Fitting a nanobody to a nucleoside triphosphatase from Bacillales

How does a protein grip a surface where oily side chains lie among acids and bases? Covering the oily ones sheds water favorably, but any polar group buried along the way needs a new partner. That is the problem facing our binder, a nanobody of 116 residues, on this nucleoside triphosphatase from Bacillales.

The target sequence: MYAFNDDFGLPVKLTFSPEEYRNHQAGHVLIFAFYQGKLLFTRHRKRGVELPGGKVEPGESSLAAAVREVYEETGAILEGIERIGQYTIDDSMRKDIYIAKVAHYTNQPSGSDVLATIVFPDIPRDVKGNQEFSRILQDDVYPLALERALRHPFAES

The starting nanobody: QVQLQESGGGLVQPGGSLRLSCAASGDISSLVLVGWYRQSPGKQRELVATITRSGGTNHVYSVKGRFTISRENAKNAWYLQMNSLKPEDTGVYYCHALDDDGEESWGQGTQVTVSS

In silico complex, binder last:
């Protein structure tokens, strides 16, 4: 269990242990999606560069939400997806962390606040202080979860 | 998208009090964080106080003990009670909100002037 504050000063509790997260339903998802070993970022119209993610809809599992959000924001079609962690913000908002392997792209669906899908030649390890990146990515969730994601088979070329 | 409107600013003498209100255009129960910022002439906007969805408050050191933030979800509003006002509290006060998707919303600001 990791504990720290986000960029807004809200307390975050993060776990990668299935025993700690499997029985707690999340209302949001965050996805580390890899295509041929490259991590997919999104450029949000207002928030800047971030990872695919969003709310779980009524009647939807967090797994289904993760698949839907990646498709809606990037056009990516997945061949694999797995929950790797979970975190809470202010003990009131709960987010599941997924890793996904992209099989191929379709065109990004229209009507999204996501303007582009972005791939970096070298995956940034920490984005704190980089104003190109969304404030929601500027805490220790991203570097800690990235460390785990990069060891997962879905992150291989 | 929540729209925010401040009220309650004005001119007050040192040692006086004001109560700022932020009215939101819709339900605020899902807002993870609401708060107040201020901007003095020639300076950058700075945090004054926040209150979380769970009720946790934070006040910056310069206002601690003098200002109190509160939140009233049933009225879609939050407030800043400002007591023992000093000339250095002069500035434009903005209400701010963060929703559970990470979207920030800002009001247009209300002037607070503390002067003899």
């Amino acid at each position: 269990m990791y504990a720290f504050n986000d960029d807004f000063g809200l307390p975050v509790k993060l776990t990668f242990s299935p025993e700690e997260y499997r029985n707690h339903q999340a209302g949001h998802v965050l996805i580390f999606a890899f295509y041929q070993g490259k991590l997919l970022f999104t450029r949000h119209r207002k928030r800047g560069v971030e990872l695919p993610g969003g709310k779980v809809e009524p009647g939807e599992s967090s797994l289904a939400a993760a698949v839907r959000e990646v498709y809606e924001e990037t056009g990516a079609i997945l061949e694999g997806i797995e929950r790797i962690g979970q975190y809470t913000i202010d003990d009131s908002m709960r987010k599941d962390i997924y890793i996904a392997k992209v099989a191929h792209y379709t065109n990004q669906p229209s009507g999204s606040d996501v303007l582009a899908t972005i791939v970096f030649p070298d995956i940034p390890r920490d984005v704190k202080g980089n104003q190109e990146f969304s404030r929601i990515l500027q805490d220790d969730v991203y570097p800690l979860a990235l460390e785990r994601a990069l060891r997962h088979p879905f992150a291989e070329s | 998208q929540v729209q925010l409107q401040e009220s309650g600013g004005g001119l007050v003498q040192p040692g006086g009090s004001l109560r700022l209100s932020c009215a939101a255009s819709g339900d605020i129960s899902s807002l993870v964080l609401v708060g107040w910022y201020r901007q003095s002439p020639g300076k950058q906007r700075e945090l004054v106080a926040t209150i979380t969805r769970s009720g946790g408050t934070n006040h910056v050191y310069s206002v601690k003990g003098r200002f109190t933030i509160s939140r009233e979800n049933a009225k879609n509003a939050w407030y800043l009670q400002m007591n023992s006002l000093k000339p250095e509290d002069t500035g434009v006060y903005y209400c701010h909100a963060l929703d559970d998707d990470g979207e920030e919303s800002w009001g247009q600001g209300t002037q607070v002037t503390v002067s003899s």

All the complexes here are models, and every binding outcome is a prediction drawn from them, not a measurement. Residues are numbered sequentially along each chain, with no antibody numbering scheme. The binder meets the target through its three loops, CDR1, CDR2 and CDR3. Substitutions are always in the binder, and each design is built on and compared with the parent, the best design so far.

1. What does S54F+E104S do? In the starting binder, Ser54 of CDR2 hydrogen-bonds to target Asp90, while Glu104 of CDR3 rests against target Phe8 and forms a salt bridge with target Arg135. The design underperforms badly in silico, and no reliable binding arrangement emerges. Phenylalanine has no hydroxyl to offer Asp90 and serine no charge for Arg135, so either loss could be responsible.

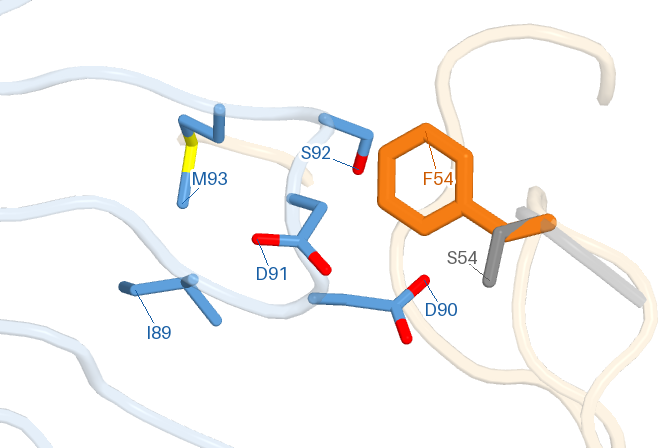
S54F laid onto the parent's pose near target Asp90 and Ser92, with the old side chain gray, the new one orange and target residues blue. Each close-up shows one of several predicted models, with close polar atoms joined by dashes; a bond that most other predictions lack is treated as absent in the text.

2. How about T52H+L98T? Binder Thr52 in CDR2 touches target Leu10 and hydrogen-bonds to target Asp90; binder Leu98 in CDR3 lies against target Phe8. Predicted affinity is far lower, with the binder's placement left uncertain. Histidine may be too bulky beside Asp90, and threonine too short and polar to cover an aromatic ring.

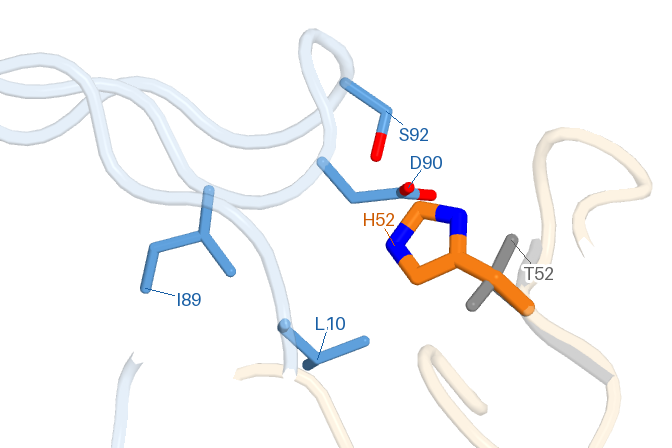
T52H laid onto the parent's pose, near target Leu10 and Asp90.

3. Where does T52V+S54Y lead? Both original binder residues hydrogen-bond to target Asp90. The modelled interaction gets much weaker, again without a trustworthy pose. Valine keeps threonine's shape but lacks its hydroxyl, and tyrosine holds its hydroxyl far from the backbone, so Asp90 probably loses both nearby donors.

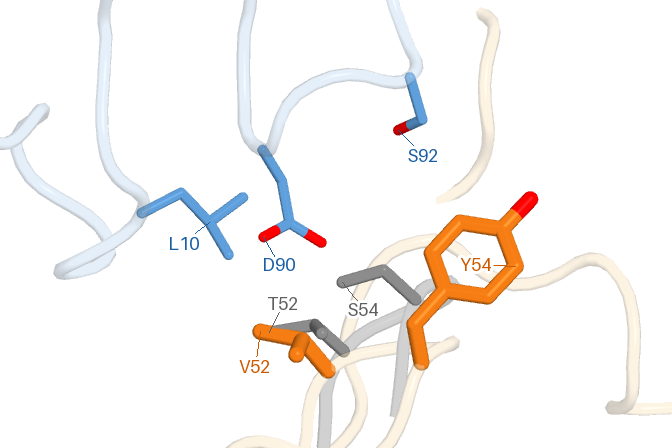
T52V+S54Y with target Leu10, Asp90 and Ser92.

4. What follows from T52S+D100E? Binder Thr52 contacts target Leu10 and Asp90, while Asp100 in CDR3 meets target His28 and pairs with target Lys55. The modelled interface improves greatly, and this becomes the parent. Ser52 keeps the Asp90 hydrogen bond, and Glu100 gives up the salt bridge but lies along target His28 and Met93. Binder Arg53 also gains a hydrogen bond to the backbone of target Ser92. The smaller serine may let CDR2 settle, or the longer glutamate may fit better; we cannot separate the two.

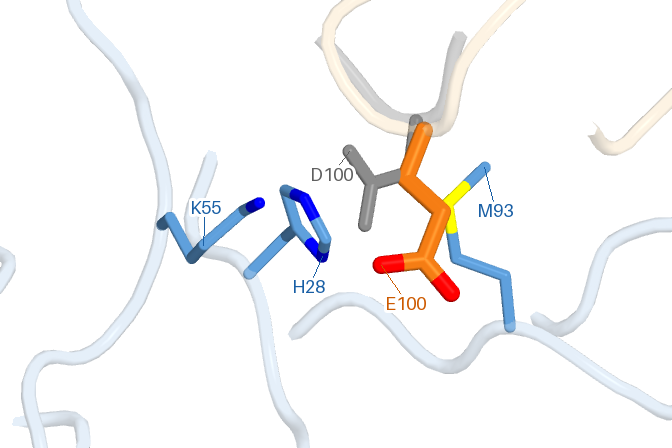
D100E among target His28, Lys55 and Met93.

5. What happens with D101W+E103S? In CDR3, Asp101 forms a salt bridge with target Lys55, and Glu103 another with target Arg47. The pair is predicted to destabilize the complex. Trp101 leans on Lys55 and keeps a backbone hydrogen bond to Arg47, which Ser103 also bonds to, while binder Arg53 loses its hold on the target backbone. Neutral contacts seem a poor exchange for charge pairing on this basic patch.

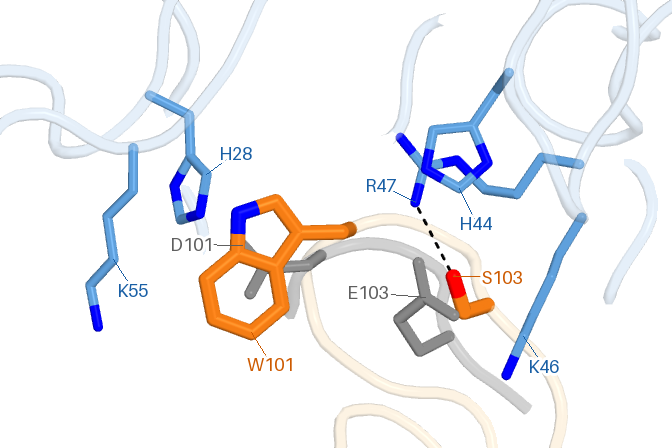
D101W+E103S near target Lys46, Arg47 and Lys55.

6. And L33Y+E103L? Leu33 of CDR1 sits against target Leu10, and binder Glu103 pairs with target Arg47. Predicted affinity falls steeply, and the binder finds no convincing position. Leucine cannot answer the arginine's charge, and tyrosine may crowd a spot that a smaller hydrocarbon already fills.

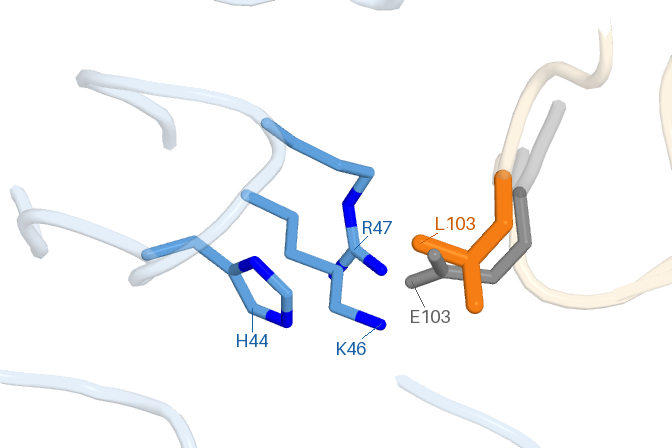
E103L beside target His44, Lys46 and Arg47.

7. What do we expect of S54T+N58K? Binder Ser54 hydrogen-bonds to target Asp90, whereas Asn58, also in CDR2, has no lasting contact with the target. The modelled interaction gets stronger, and both substitutions carry forward. Thr54 retains a hydrogen bond and adds close packing against Asp90, while Lys58 just grazes target Gly9. Keeping the hydroxyl while adding a methyl group is a plausible benefit, though the lysine may contribute too.

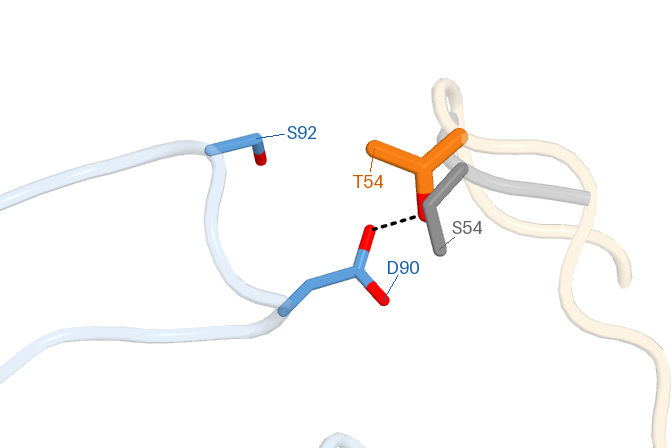
S54T next to target Asp90 and Ser92.

8. How does V32L+E100D fare? Val32 in CDR1 only brushes target Leu10, and binder Glu100 lies along target His28 and Met93. Predicted affinity is essentially unchanged, so the parent stays. Leu32 reaches target Leu10 and Met93, and Asp100 regains the salt bridge to target Lys55, but binder Arg53 loses its packing against target Ser92. Gains and losses may cancel.

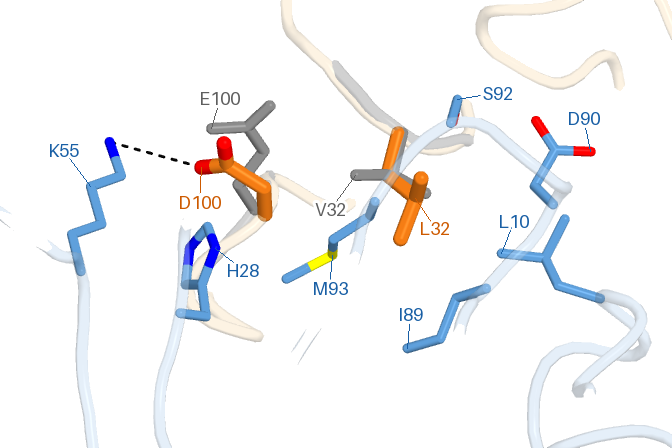
V32L+E100D with target Leu10, His28, Lys55 and Met93.

9. What if we take V32L+E103D? Binder Val32 again starts out scarcely reaching target Leu10, and Glu103 is paired with target Arg47. This design outperforms the parent in silico and replaces it. Leu32 spans target Leu10 and Met93, and Asp103 holds the salt bridge on a shorter side chain. Fuller hydrophobic contact and a less flexible ion pair could both help, but leucine alone cannot be credited, since it also appears in design 8.

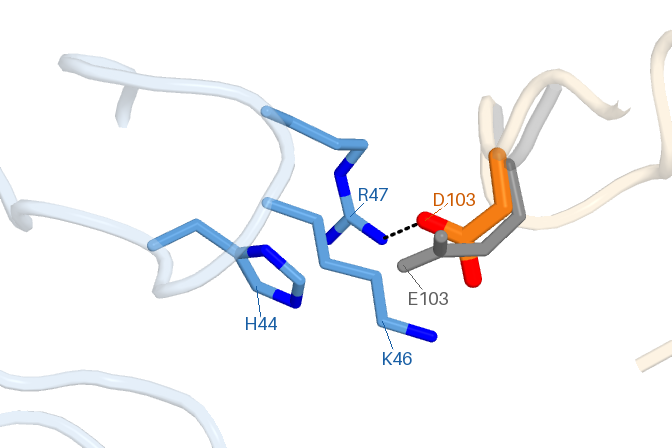
E103D near target His44, Lys46 and Arg47.

10. What comes of T54D+K58S? Binder Thr54 bonds to target Asp90, and in the current parent Lys58 hydrogen-bonds to the backbone of target Gly9. The modelled interface deteriorates sharply. Asp54 makes a backbone hydrogen bond to Asp90 but brings its negative charge near both Asp90 and target Asp91, while Ser58 falls out of contact. Repulsion is a likely cause, perhaps compounded by the lost bond to Gly9.

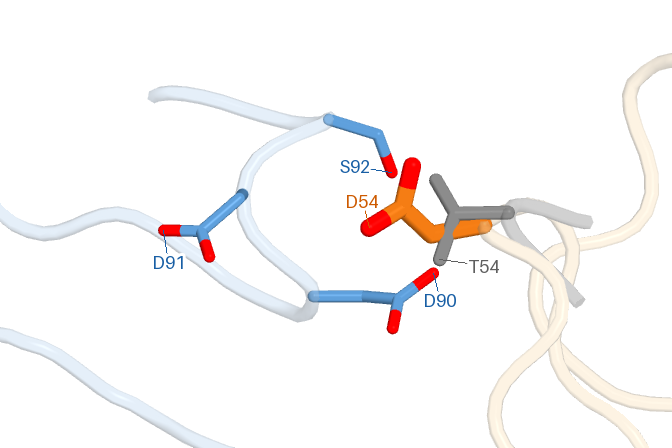
T54D with target Asp90, Asp91 and Ser92.

11. What is the effect of R53P+L98I? Arg53 in CDR2 lies against target Ser92 and hydrogen-bonds to its side chain and backbone; binder Leu98 covers target Phe8. Together the substitutions are predicted to destabilize the complex severely. Pro53 only skims target Asp90. Ile98 still meets Phe8, although binder Glu104 no longer does. Proline has no hydrogen-bond donor and constrains the loop, which makes it the likelier cause.

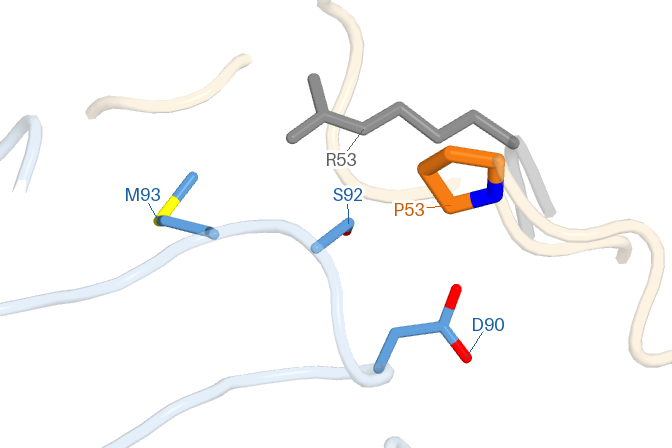
R53P near target Asp90, Ser92 and Met93.

12. What should we make of L32R+T54V? Binder Leu32 touches target Leu10 and Met93, and Thr54 hydrogen-bonds to target Asp90. Predicted affinity is much lower. Arg32 finds a salt bridge with target Asp6 and contacts target Ile89 and Met93, but Val54 hardly meets Asp90, and binder Arg53 loses its hydrogen bonds to target Ser92. Since valine is nearly threonine's shape, the missing hydroxyl is suspect, as is a charge placed among oily side chains.

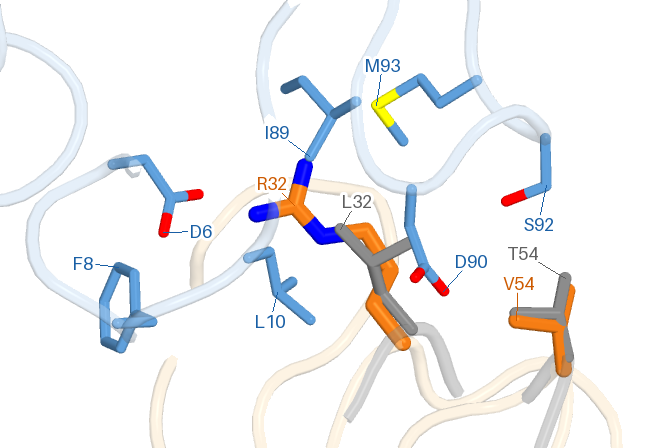
L32R+T54V with target Asp6, Ile89, Asp90 and Met93.

13. At the same positions, what about L32M+T54S? We again begin with binder Leu32 against target Leu10 and Met93, and Thr54 bonded to target Asp90. The modelled interaction holds about level, and the parent is retained. Met32 keeps leucine's contacts and adds target Ile89, while Ser54 hydrogen-bonds to the side chain and backbone of Asp90. Each preserves the chemistry it replaces, which probably explains the tolerance.

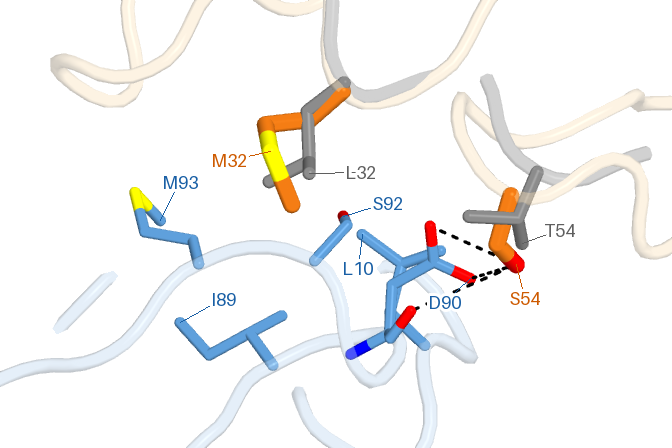
L32M+T54S with target Leu10, Ile89, Asp90 and Met93.

14. How does the complex respond to L32F+K58Q? Binder Leu32 rests on target Leu10 and Met93, and Lys58 bonds to the backbone of target Gly9. The modelled interaction gets far weaker. Phe32 extends its contacts to target Ile89 and Asp90, and Gln58 keeps the Gly9 bond, but binder Arg53 loses its hydrogen bond to the side chain of target Ser92. The contacts hardly explain so large a drop; the rigid ring may crowd Asp90, or lysine's charge may matter.

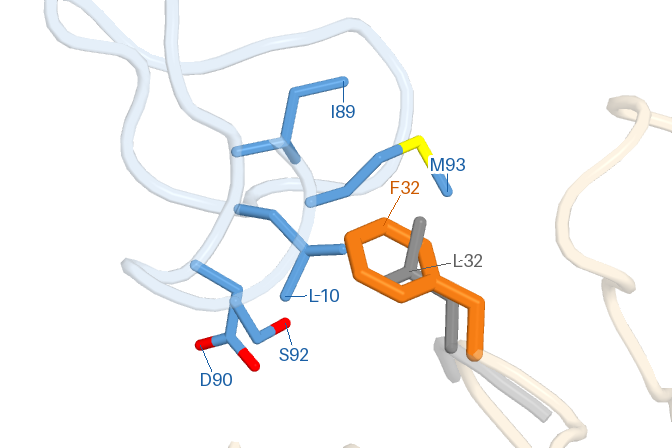
L32F among target Leu10, Ile89, Asp90 and Met93.

15. What does L98P+D103E bring? Binder Leu98 lies on target Phe8, and Asp103 pairs with target Arg47. The design underperforms in silico by a wide margin. Pro98 makes only glancing contact with Phe8, and Glu103 sits near the negative charge of target Asp113 instead of bridging to Arg47. Glutamate forms that bridge in earlier parents, so proline has probably distorted CDR3.

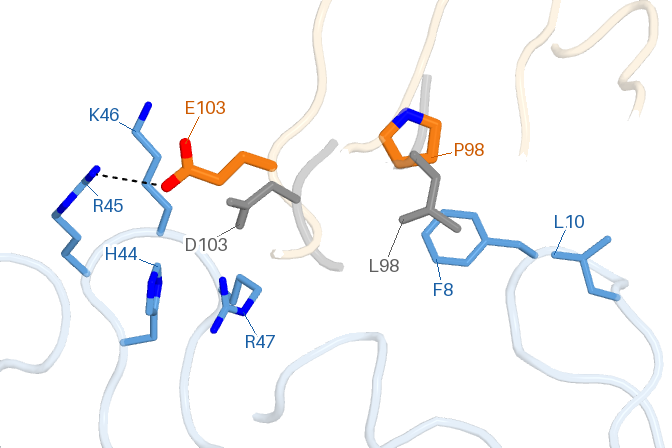
L98P+D103E with target Phe8, Leu10 and Arg47.

16. Where does T54Y+L98Y leave us? Binder Thr54 hydrogen-bonds to target Asp90, and Leu98 contacts target Phe8. The modelled interface deteriorates greatly. Tyr98 touches both Phe8 and target Leu10, but Tyr54 leaves Asp90 for target Ser92, and binder Arg53 loses its bond to that serine's backbone. Disturbed CDR2 bonding fits the earlier aromatic substitutions at position 54, though Tyr98 may also be too large.

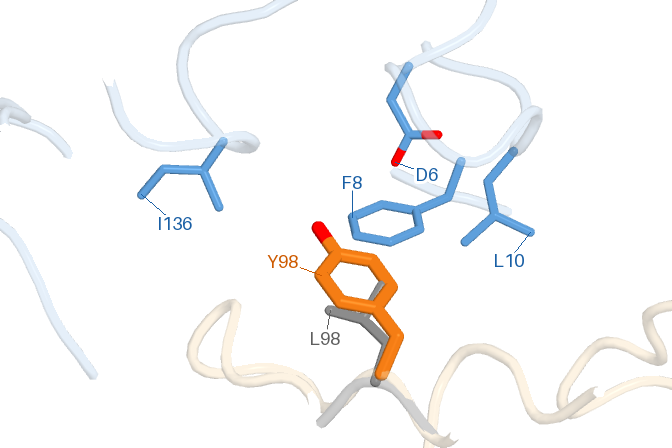
L98Y near target Phe8, Leu10 and Ile136.

17. What about L33F+G102M? Binder Leu33 now touches target Phe8 and Leu10, while Gly102 in CDR3 lightly brushes target Arg47 and Ile136. Predicted affinity drops a long way. Phe33 keeps leucine's partners, Met102 reaches target Phe8, Ile89 and Ile136, and binder Glu100 trades packing against target His28 for polar contacts. The added contacts do not account for this outcome; perhaps the loop needs glycine's flexibility, or the extra bulk strains the fit.

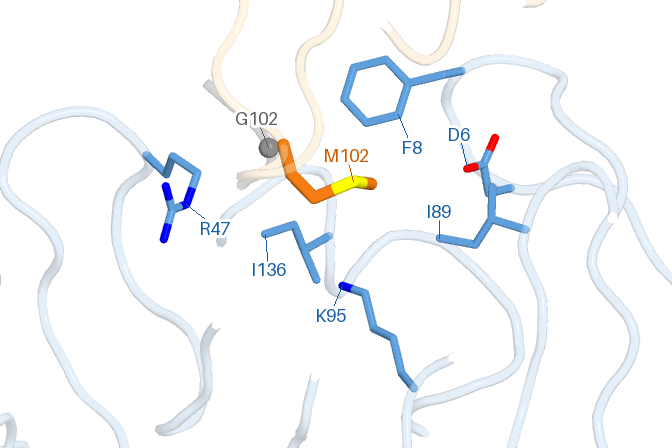
G102M with target Phe8, Arg47, Ile89 and Ile136.

18. What happens with S52G+T54G? Binder Ser52 and Thr54 each hydrogen-bond to target Asp90. The change is predicted to destabilize the complex strongly. Both glycines are left with only faint contact to Asp90. Because no bulk or charge is added, this points to the lost hydroxyls, although a looser loop could contribute.

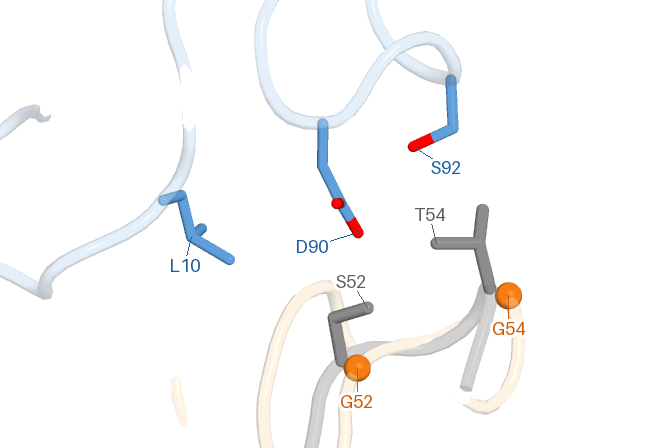
S52G+T54G near target Leu10, Asp90 and Ser92.

The best overall is design 9, which carries V32L+T52S+S54T+N58K+D100E+E103D. Its interface is modelled with confidence, and its predicted affinity is far higher than that of the starting nanobody.

Its sequence: QVQLQESGGGLVQPGGSLRLSCAASGDISSLLLVGWYRQSPGKQRELVATISRTGGTKHVYSVKGRFTISRENAKNAWYLQMNSLKPEDTGVYYCHALDEDGDESWGQGTQVTVSS

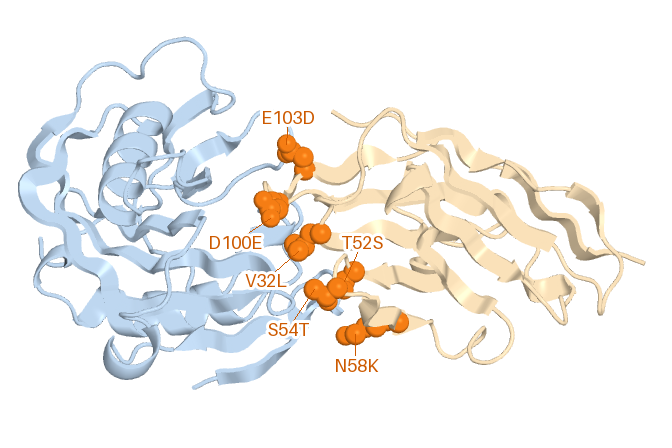
The whole final complex, with the target pale blue, the binder pale orange and side chains that differ from the start as orange spheres.

So what does this target want? Because the substitutions come in pairs, we must infer the answer from recurring patterns. The predictions most consistently favor small hydroxyl side chains at binder positions 52 and 54, both bonded to target Asp90: serine at 52, and threonine or serine at 54. Alongside them, binder Arg53 holds target Ser92, and Lys58 reaches the backbone of target Gly9.

Over target Phe8, Leu10 and Met93, the models prefer medium-sized, nonaromatic hydrophobic side chains: leucine or methionine at binder position 32, and leucine at 33 and 98. Around that patch they favor an acidic CDR3, with binder Glu100 along target His28 and Met93, Asp101 and Asp103 at target Arg47, and Glu104 pairing with target Arg135, while binder position 102 remains glycine.

The predictions argue against removing the hydroxyls at Asp90, placing another acid beside it, putting proline at binder positions 53 or 98, neutralizing the CDR3 acids, or introducing aromatic rings merely to touch more of the target.